User: The target is an acyl-CoA-binding protein from Flavobacteriaceae: MNRAFDEAVRLASNTAKKLPPDIRLALYARYKHATQRNHIVAFDQLADNDLRGAFKYNAMIQVRGLSITEAKVEYIDLVNMHIRD

The starting binder is an antibody Fv: VH: DVQLQESGPSLVKPSQTLSLTCSVTGDSITSSSWSWIRKFPGNRLEYMGYVDDDGDPYYNPSLKSRISITRDTSKNQYYLDLNSVTTEDTATYYCANYFLTYWGQGTLVTVSA VL: DIVLTQSPATLSVTPGNSVSLSCRASQSVIIFLHWYQQKSHESPRLLIKYASQLESGIPSRFRGRGRGTRFRLSINSVETEDFGMYFCQQSVTLSKTFGGGTKLEIK

Backbone model:
Amino acid sequence: MNRAFDEAVRLASNTAKKLPPDIRLALYARYKHATQRNHIVAFDQLADNDLRGAFKYNAMIQVRGLSITEAKVEYIDLVNMHIRD
Amino acid sequence: DVQLQESGPSLVKPSQTLSLTCSVTGDSITSSSWSWIRKFPGNRLEYMGYVDDDGDPYYNPSLKSRISITRDTSKNQYYLDLNSVTTEDTATYYCANYFLTYWGQGTLVTVSA
Amino acid sequence: DIVLTQSPATLSVTPGNSVSLSCRASQSVIIFLHWYQQKSHESPRLLIKYASQLESGIPSRFRGRGRGTRFRLSINSVETEDFGMYFCQQSVTLSKTFGGGTKLEIK
């Protein structure tokens, strides 16, 4: 699980593909949720400005009930659907 | 207050190109992404594709060889072109924003000889 | 591609009673499942986005639930204005597939 998630994060960080706005927010929210216990909050301050404010808040509501493992699985699924060739 | 309105011919002959215009008022088309959807007889809906805020199109794979979605930012309009139509393309065509929260009223296009 | 199967095809209900509509995906759509209502001679109207979020202006008697492949739309105490077609739609892929619809009609 963690190796697959780390690879998916690397793919998402390096992609040149232009993702739909709601898919970008879904990746952000799942990454934030999966790494909250070990992640510095400053990462989201480096995010694209068009992801700030109410959109990020609403995206985080969507993941509130997920386990860390479920968030990683969904993150990987989104990367495989939209980024991985 | 965003409004969308479809316009174009109501009758197209087989093998021709179906061309529709969506006029957007109440917002700039460069601030969002914009979709085309159609509804066939028998209540079947099909998402056709969208043009994003940079003008880049994205298409349902089932239509990719026949479809073109473009825009004219000076007119605040975006367009659907569907090539090589058959009678199976007879449908009500809707324009809508990307999130499908604002819809035009729909326009029936009949493909018939 | 992702197939959405809606059931039942038709649902007859007496106003005041509650109903539940089903949408099943052939593969996971995560929470990227939306519900629309379409009445005769009208454009589709978004009811529920992202499985469970009520769209602004939609009555609270509408409720969505689900994640993955199984989703439901519930309507508490159906009103006469609720009769019409209901469609689910996935947005996780570019095909953004709609289900075949459920017709809600007066019993």

Where do they meet?

Model: All structures and outcomes here are computed, and none is measured. Numbering runs sequentially along each chain.

Heavy-chain D52, D54 and D56 form salt bridges with target K18. Heavy-chain Y98 lies against target P20, P21 and D22, and both it and light-chain Y50 hydrogen-bond to that aspartate. Other light-chain residues cover a helical surface that includes target I23, Q62, E74, L78 and M81.

User: Do heavy-chain D54->V and F99->N with light-chain S28->G hurt binding?

Model: Yes, predicted binding falls sharply. In the baseline, heavy-chain D54 pairs with target K18, heavy-chain F99 rests on target D22, and light-chain S28 grazes target M81. The variant has no reliable pose, so its contacts are unknown.

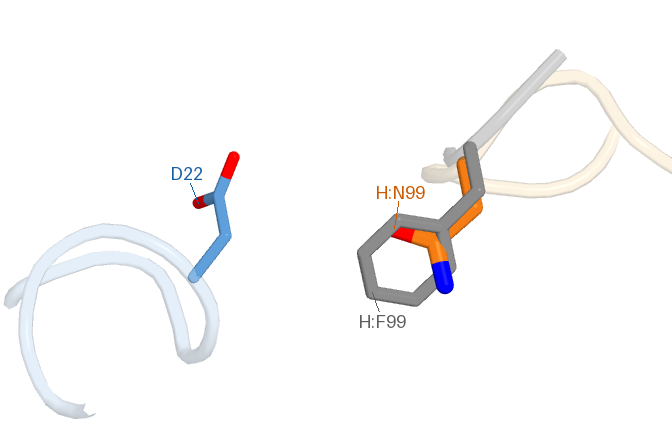
Heavy-chain F99->N beside target D22, with the old side chain gray, the new one orange and target residues blue. Here and below, any dashes link polar atoms that lie close in one sampled model; some don't hold up in repeat predictions, and the text doesn't count them.

User: What is the net effect of light-chain I30->Y?

Model: A net loss in predicted binding. The isoleucine in CDR-L1 contacts target E74 and L78. Tyrosine keeps E74, reaches target M81 and hydrogen-bonds to target D77, but leaves L78, while light-chain F32 loses target I23. Those hydrophobic contacts may be worth more than the new bond.

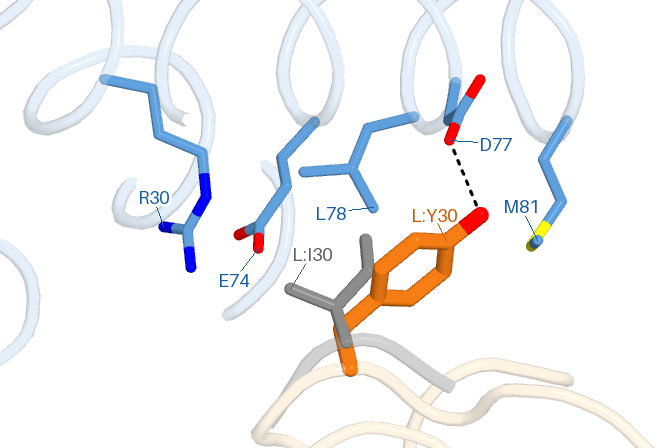
Light-chain I30->Y with target R30, E74, D77, L78 and M81.

User: How do heavy-chain D54->E and light-chain F32->I and Y50->R affect the bound state?

Model: It is predicted to be greatly destabilised, with no dependable pose. Light-chain F32 normally contacts target I23, A26 and L78, and light-chain Y50 meets target D22 and Q62. Both rings go as a partner of target K18 lengthens, so the cause cannot be isolated.

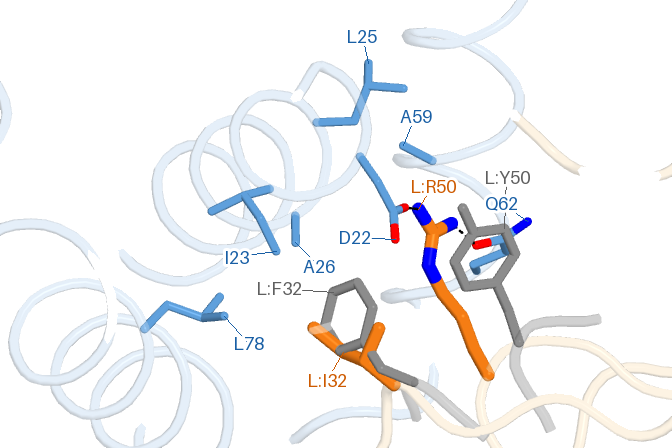
Light-chain F32->I and Y50->R among target residues including D22, I23, Q62 and L78.

User: Do heavy-chain D56->E and Y98->H with light-chain Y50->I hurt binding?

Model: Yes, modelled binding is far worse, and the pose is uncertain. Glutamate keeps the charge facing target K18, but both tyrosines that hydrogen-bond to target D22 are replaced, which plausibly contributes.

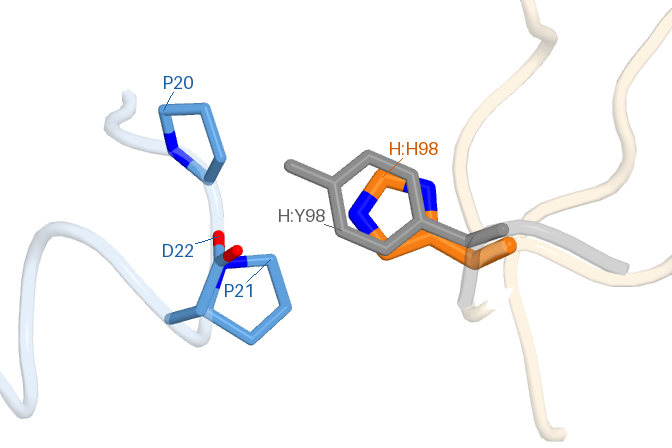
Heavy-chain Y98->H, laid onto the baseline pose, with target P20, P21 and D22.

User: What is the net effect of heavy-chain Y50->H?

Model: A large predicted loss. This CDR-H2 tyrosine only brushes target P20, and histidine makes no lasting contact. However, heavy-chain Y98 loses its packing against target D22, and light-chain Y50 against target Q62, suggesting that the larger ring supports the surrounding interface.

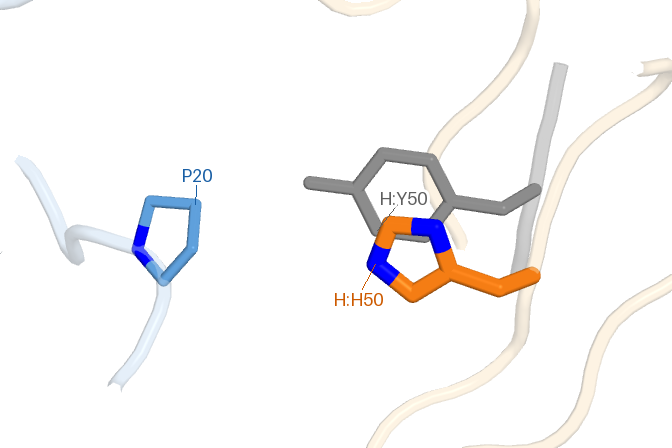
Heavy-chain Y50->H beside target P20.

User: What happens to the bound state with heavy-chain D54->G and D56->I plus light-chain S28->G?

Model: It is strongly destabilised in the prediction, and no clear pose emerges. Two carboxylates that pair with target K18 disappear, along with the serine near target M81. Lost charge pairing and more flexible loops could both matter.

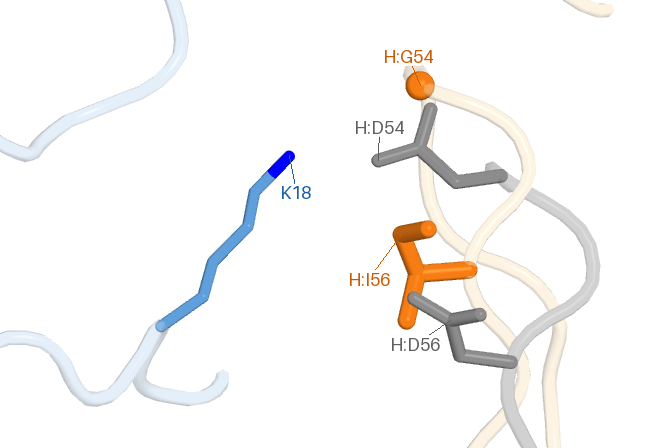
Heavy-chain D54->G and D56->I beside target K18.

User: Do heavy-chain D52->Y and light-chain I30->R and V92->T hurt binding?

Model: Yes, expected binding drops steeply. The variant removes a charge facing target K18 and puts polar groups where aliphatic side chains meet target L78 and M81. Either could be costly, but there is no trustworthy pose to explain the result.

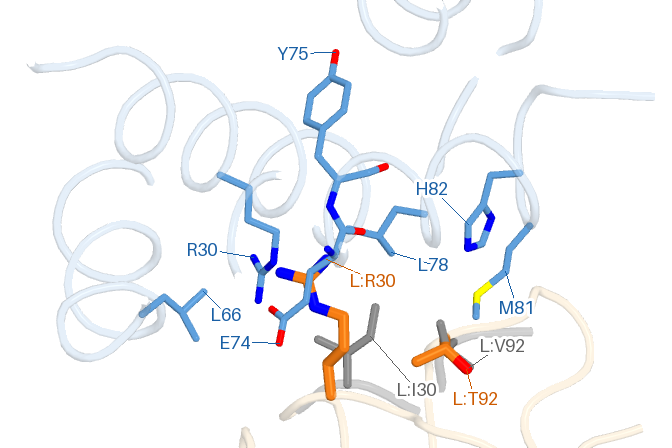
Light-chain I30->R and V92->T, laid onto the baseline pose, near target residues including E74, L78, M81 and H82.

User: What is the net effect of light-chain F32->L?

Model: A net gain in predicted binding, making this the baseline. Phenylalanine contacts target I23, A26 and L78, whereas leucine just grazes I23, and light-chain Y50 loses its packing against target D22. Meanwhile, heavy-chain T30 and S33 gain hydrogen bonds to target N49 and D50, respectively. The smaller side chain may let the heavy chain settle closer.

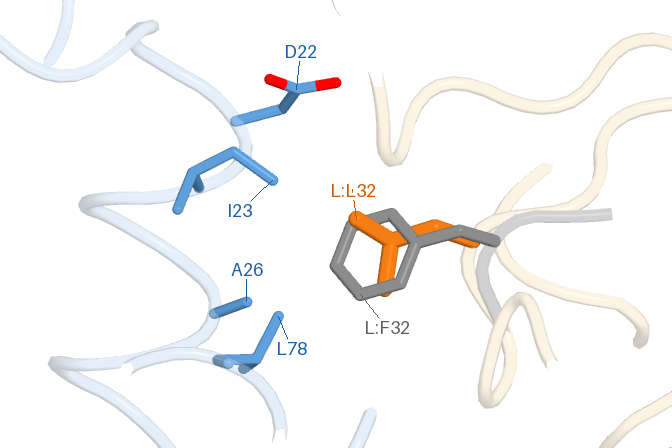
Light-chain F32->L with target D22, I23, A26 and L78.

User: How would you characterise the impact of light-chain I31->V, V92->I and L94->Q?

Model: The modelled bound state is stabilised, and all three join the baseline. Light-chain V31 still contacts target Q62, while light-chain Q94 gives up leucine's faint touch on target P20. Light-chain I92 keeps target M81 and its backbone hydrogen bond to target H82, and adds target L78. Light-chain R67 also regains contacts with target Q62 and L66. Isoleucine's extra carbon may suit the hydrophobic patch, though its contribution is not isolated.

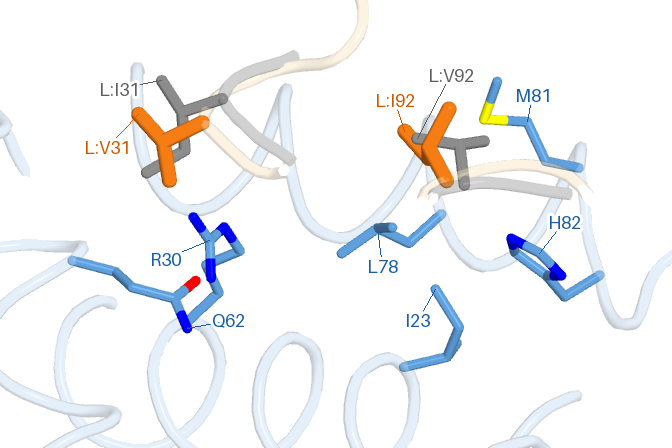
Light-chain V92->I and I31->V among target residues including Q62, L78, M81 and H82.

User: Do heavy-chain D54->G, D56->Y and Y98->R hurt binding?

Model: Yes, predicted binding is much weaker. Two salt bridges to target K18 give way to tyrosine packing. Heavy-chain R98 forms salt bridges with target D22 and D50 but loses tyrosine's contact with target P21, and light-chain S91 loses its hydrogen bond to target D22. The new charge pairs apparently cannot offset these losses.

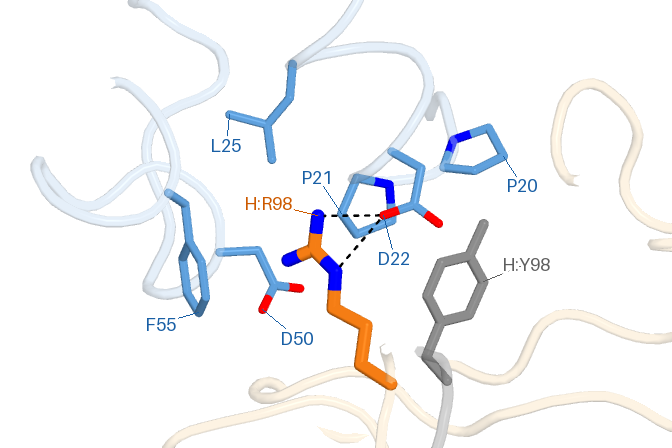
Heavy-chain Y98->R among target residues including P21, D22 and D50.

User: What is the net effect of heavy-chain S32->G?

Model: Essentially no net effect is predicted, so the baseline stays. Neither residue at this CDR-H1 position holds a contact with the target.

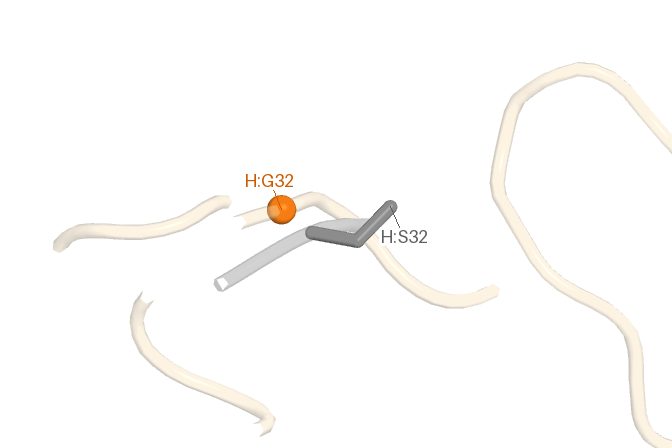
Heavy-chain S32->G, with no target residue close enough to draw.

User: How do heavy-chain S32->G, S33->W and T101->P together affect the bound state?

Model: It is predicted to be stabilised, and this variant becomes the baseline. Heavy-chain S33 has no persistent contact by this stage, whereas tryptophan spreads across target P21, D22, L25 and F55. Heavy-chain G32 only skims target F55, and heavy-chain P101, like the threonine, makes no regular contact.

The pose shifts: all three salt bridges to target K18 go, while heavy-chain Y50 settles against target P21 and hydrogen-bonds to target D22. A broad ring on this largely nonpolar patch is a plausible explanation, since the glycine alone changes little, but the proline or the combination may contribute.

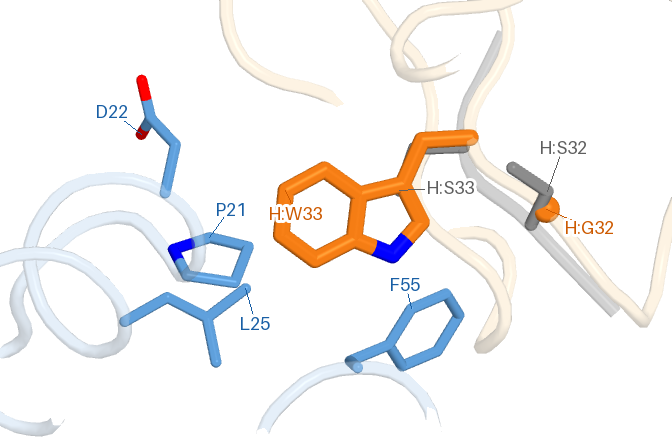
Heavy-chain S33->W and S32->G with target P21, D22, L25 and F55, the old binder laid onto the new pose.

User: Do heavy-chain Y50->G, Y58->F and F99->T hurt binding?

Model: Yes, computed binding weakens. In the baseline, heavy-chain Y50 engages target P21 and D22, heavy-chain Y58 covers target P20 and P21, and heavy-chain F99 meets target L25 and F55. None of the replacements holds a contact. The pose moves and heavy-chain W33 slides from target D22 and L25 towards L19 and P20, suggesting that the surrounding rings help position it.

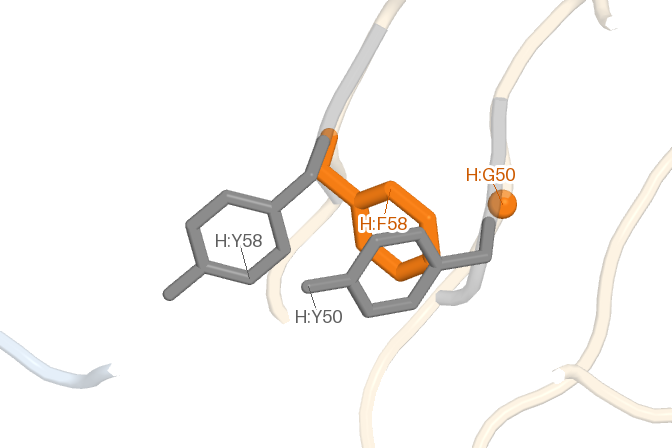
Heavy-chain Y50->G and Y58->F, the old binder laid onto the new pose, with no target residue close enough to draw.

User: What is the net effect of heavy-chain Y58->L?

Model: A net loss in predicted binding. Leucine only brushes target P20, where tyrosine covers both prolines. The pose shifts and salt bridges to target K18 return, but heavy-chain W33 leaves target D22 and L25, and heavy-chain Y50 loses its hydrogen bond. Tyrosine's flat face probably suits the prolines, and its hydroxyl may matter too, since phenylalanine also loses contact in the preceding combination.

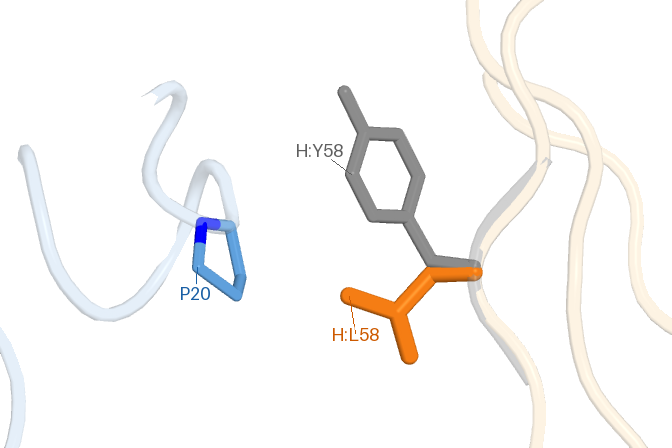
Heavy-chain Y58->L beside target P20, the old binder laid onto the new pose.

User: What happens to the bound state with heavy-chain Y98->H and light-chain L32->K and Y50->L?

Model: It is greatly destabilised in the model. Heavy-chain H98 barely reaches target D22, losing tyrosine's hydrogen bond, and light-chain Q94 loses its bond there too. Light-chain L50 keeps target Q62 but drops I61. Light-chain K32 grazes target A26 instead of R30, Q62 and L78. A looser hold on target D22 and added positive charge near target R30 may both contribute.

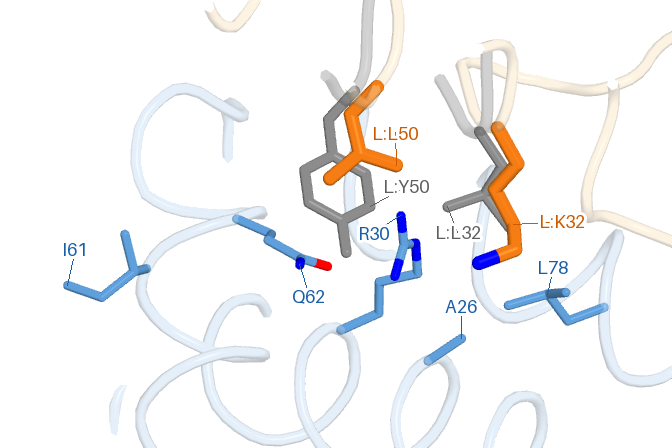
Light-chain Y50->L and L32->K with target A26, R30, I61, Q62 and L78.

User: Do heavy-chain Y58->N and light-chain L32->S and K96->N hurt binding?

Model: Yes, predicted binding suffers badly. None of the smaller polar replacements keeps a target contact, so heavy-chain Y58's proline packing and light-chain K96's salt bridge to target D22 both vanish. The pose shifts, and heavy-chain W33 again leaves target D22 and L25, suggesting that these contacts depend on one another.

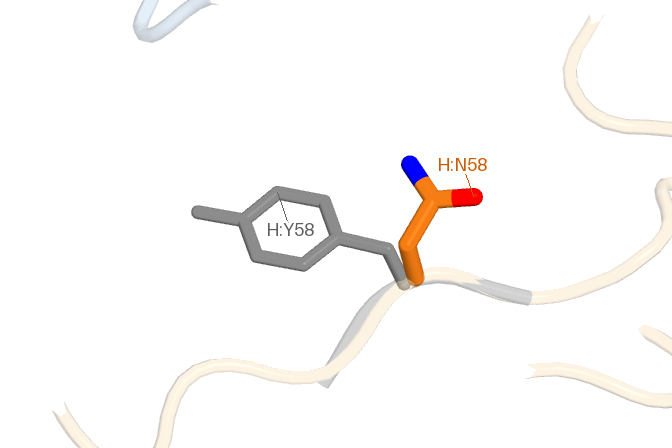
Heavy-chain Y58->N, the old binder laid onto the new pose, with no target residue close enough to draw.

User: Which design comes out best, and what does this target want?

Model: The best carries heavy-chain S32->G, S33->W and T101->P with light-chain I31->V, F32->L, V92->I and L94->Q. It has a confidently modelled interface and is predicted to bind far better than the start: VH: DVQLQESGPSLVKPSQTLSLTCSVTGDSITSGWWSWIRKFPGNRLEYMGYVDDDGDPYYNPSLKSRISITRDTSKNQYYLDLNSVTTEDTATYYCANYFLPYWGQGTLVTVSA VL: DIVLTQSPATLSVTPGNSVSLSCRASQSVIVLLHWYQQKSHESPRLLIKYASQLESGIPSRFRGRGRGTRFRLSINSVETEDFGMYFCQQSITQSKTFGGGTKLEIK

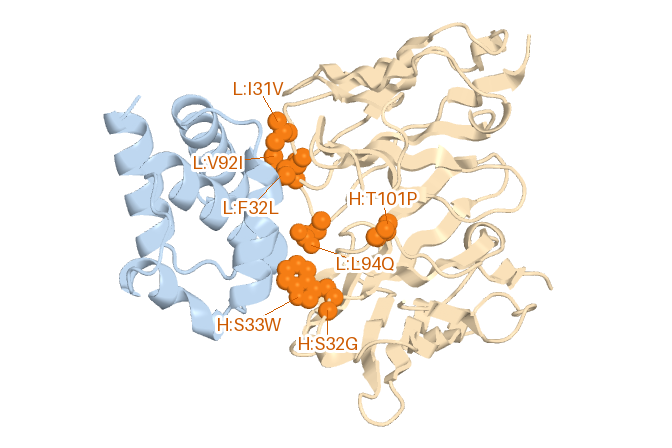
The whole final complex, target pale blue and binder pale orange, with side chains that differ from the start as orange spheres.

The predictions favor aromatic rings over target P20, P21, L25 and F55, supplied by heavy-chain W33, Y50, Y58 and F99. They also favor polar partners around target D22: hydrogen bonds from heavy-chain Y50 and Y98 and light-chain Q94, and a salt bridge from light-chain K96.

Near target E74, L78 and M81, they favor moderate aliphatic side chains at light-chain positions 30, 31, 32 and 92, while light-chain Y50 covers target I61 and Q62. Complementary charges complete the interface, with light-chain R67 facing target E70 and E74 and heavy-chain D53 facing target R52, though no variant tests those pairs.

The predictions argue against aromatic bulk at light-chain positions 30 and 32, shrinking heavy-chain Y50 or Y58, and stripping partners from target D22. Salt bridges to target K18 appear dispensable in the final pose, but every variant that mutates those heavy-chain aspartates fares far worse, always alongside other mutations.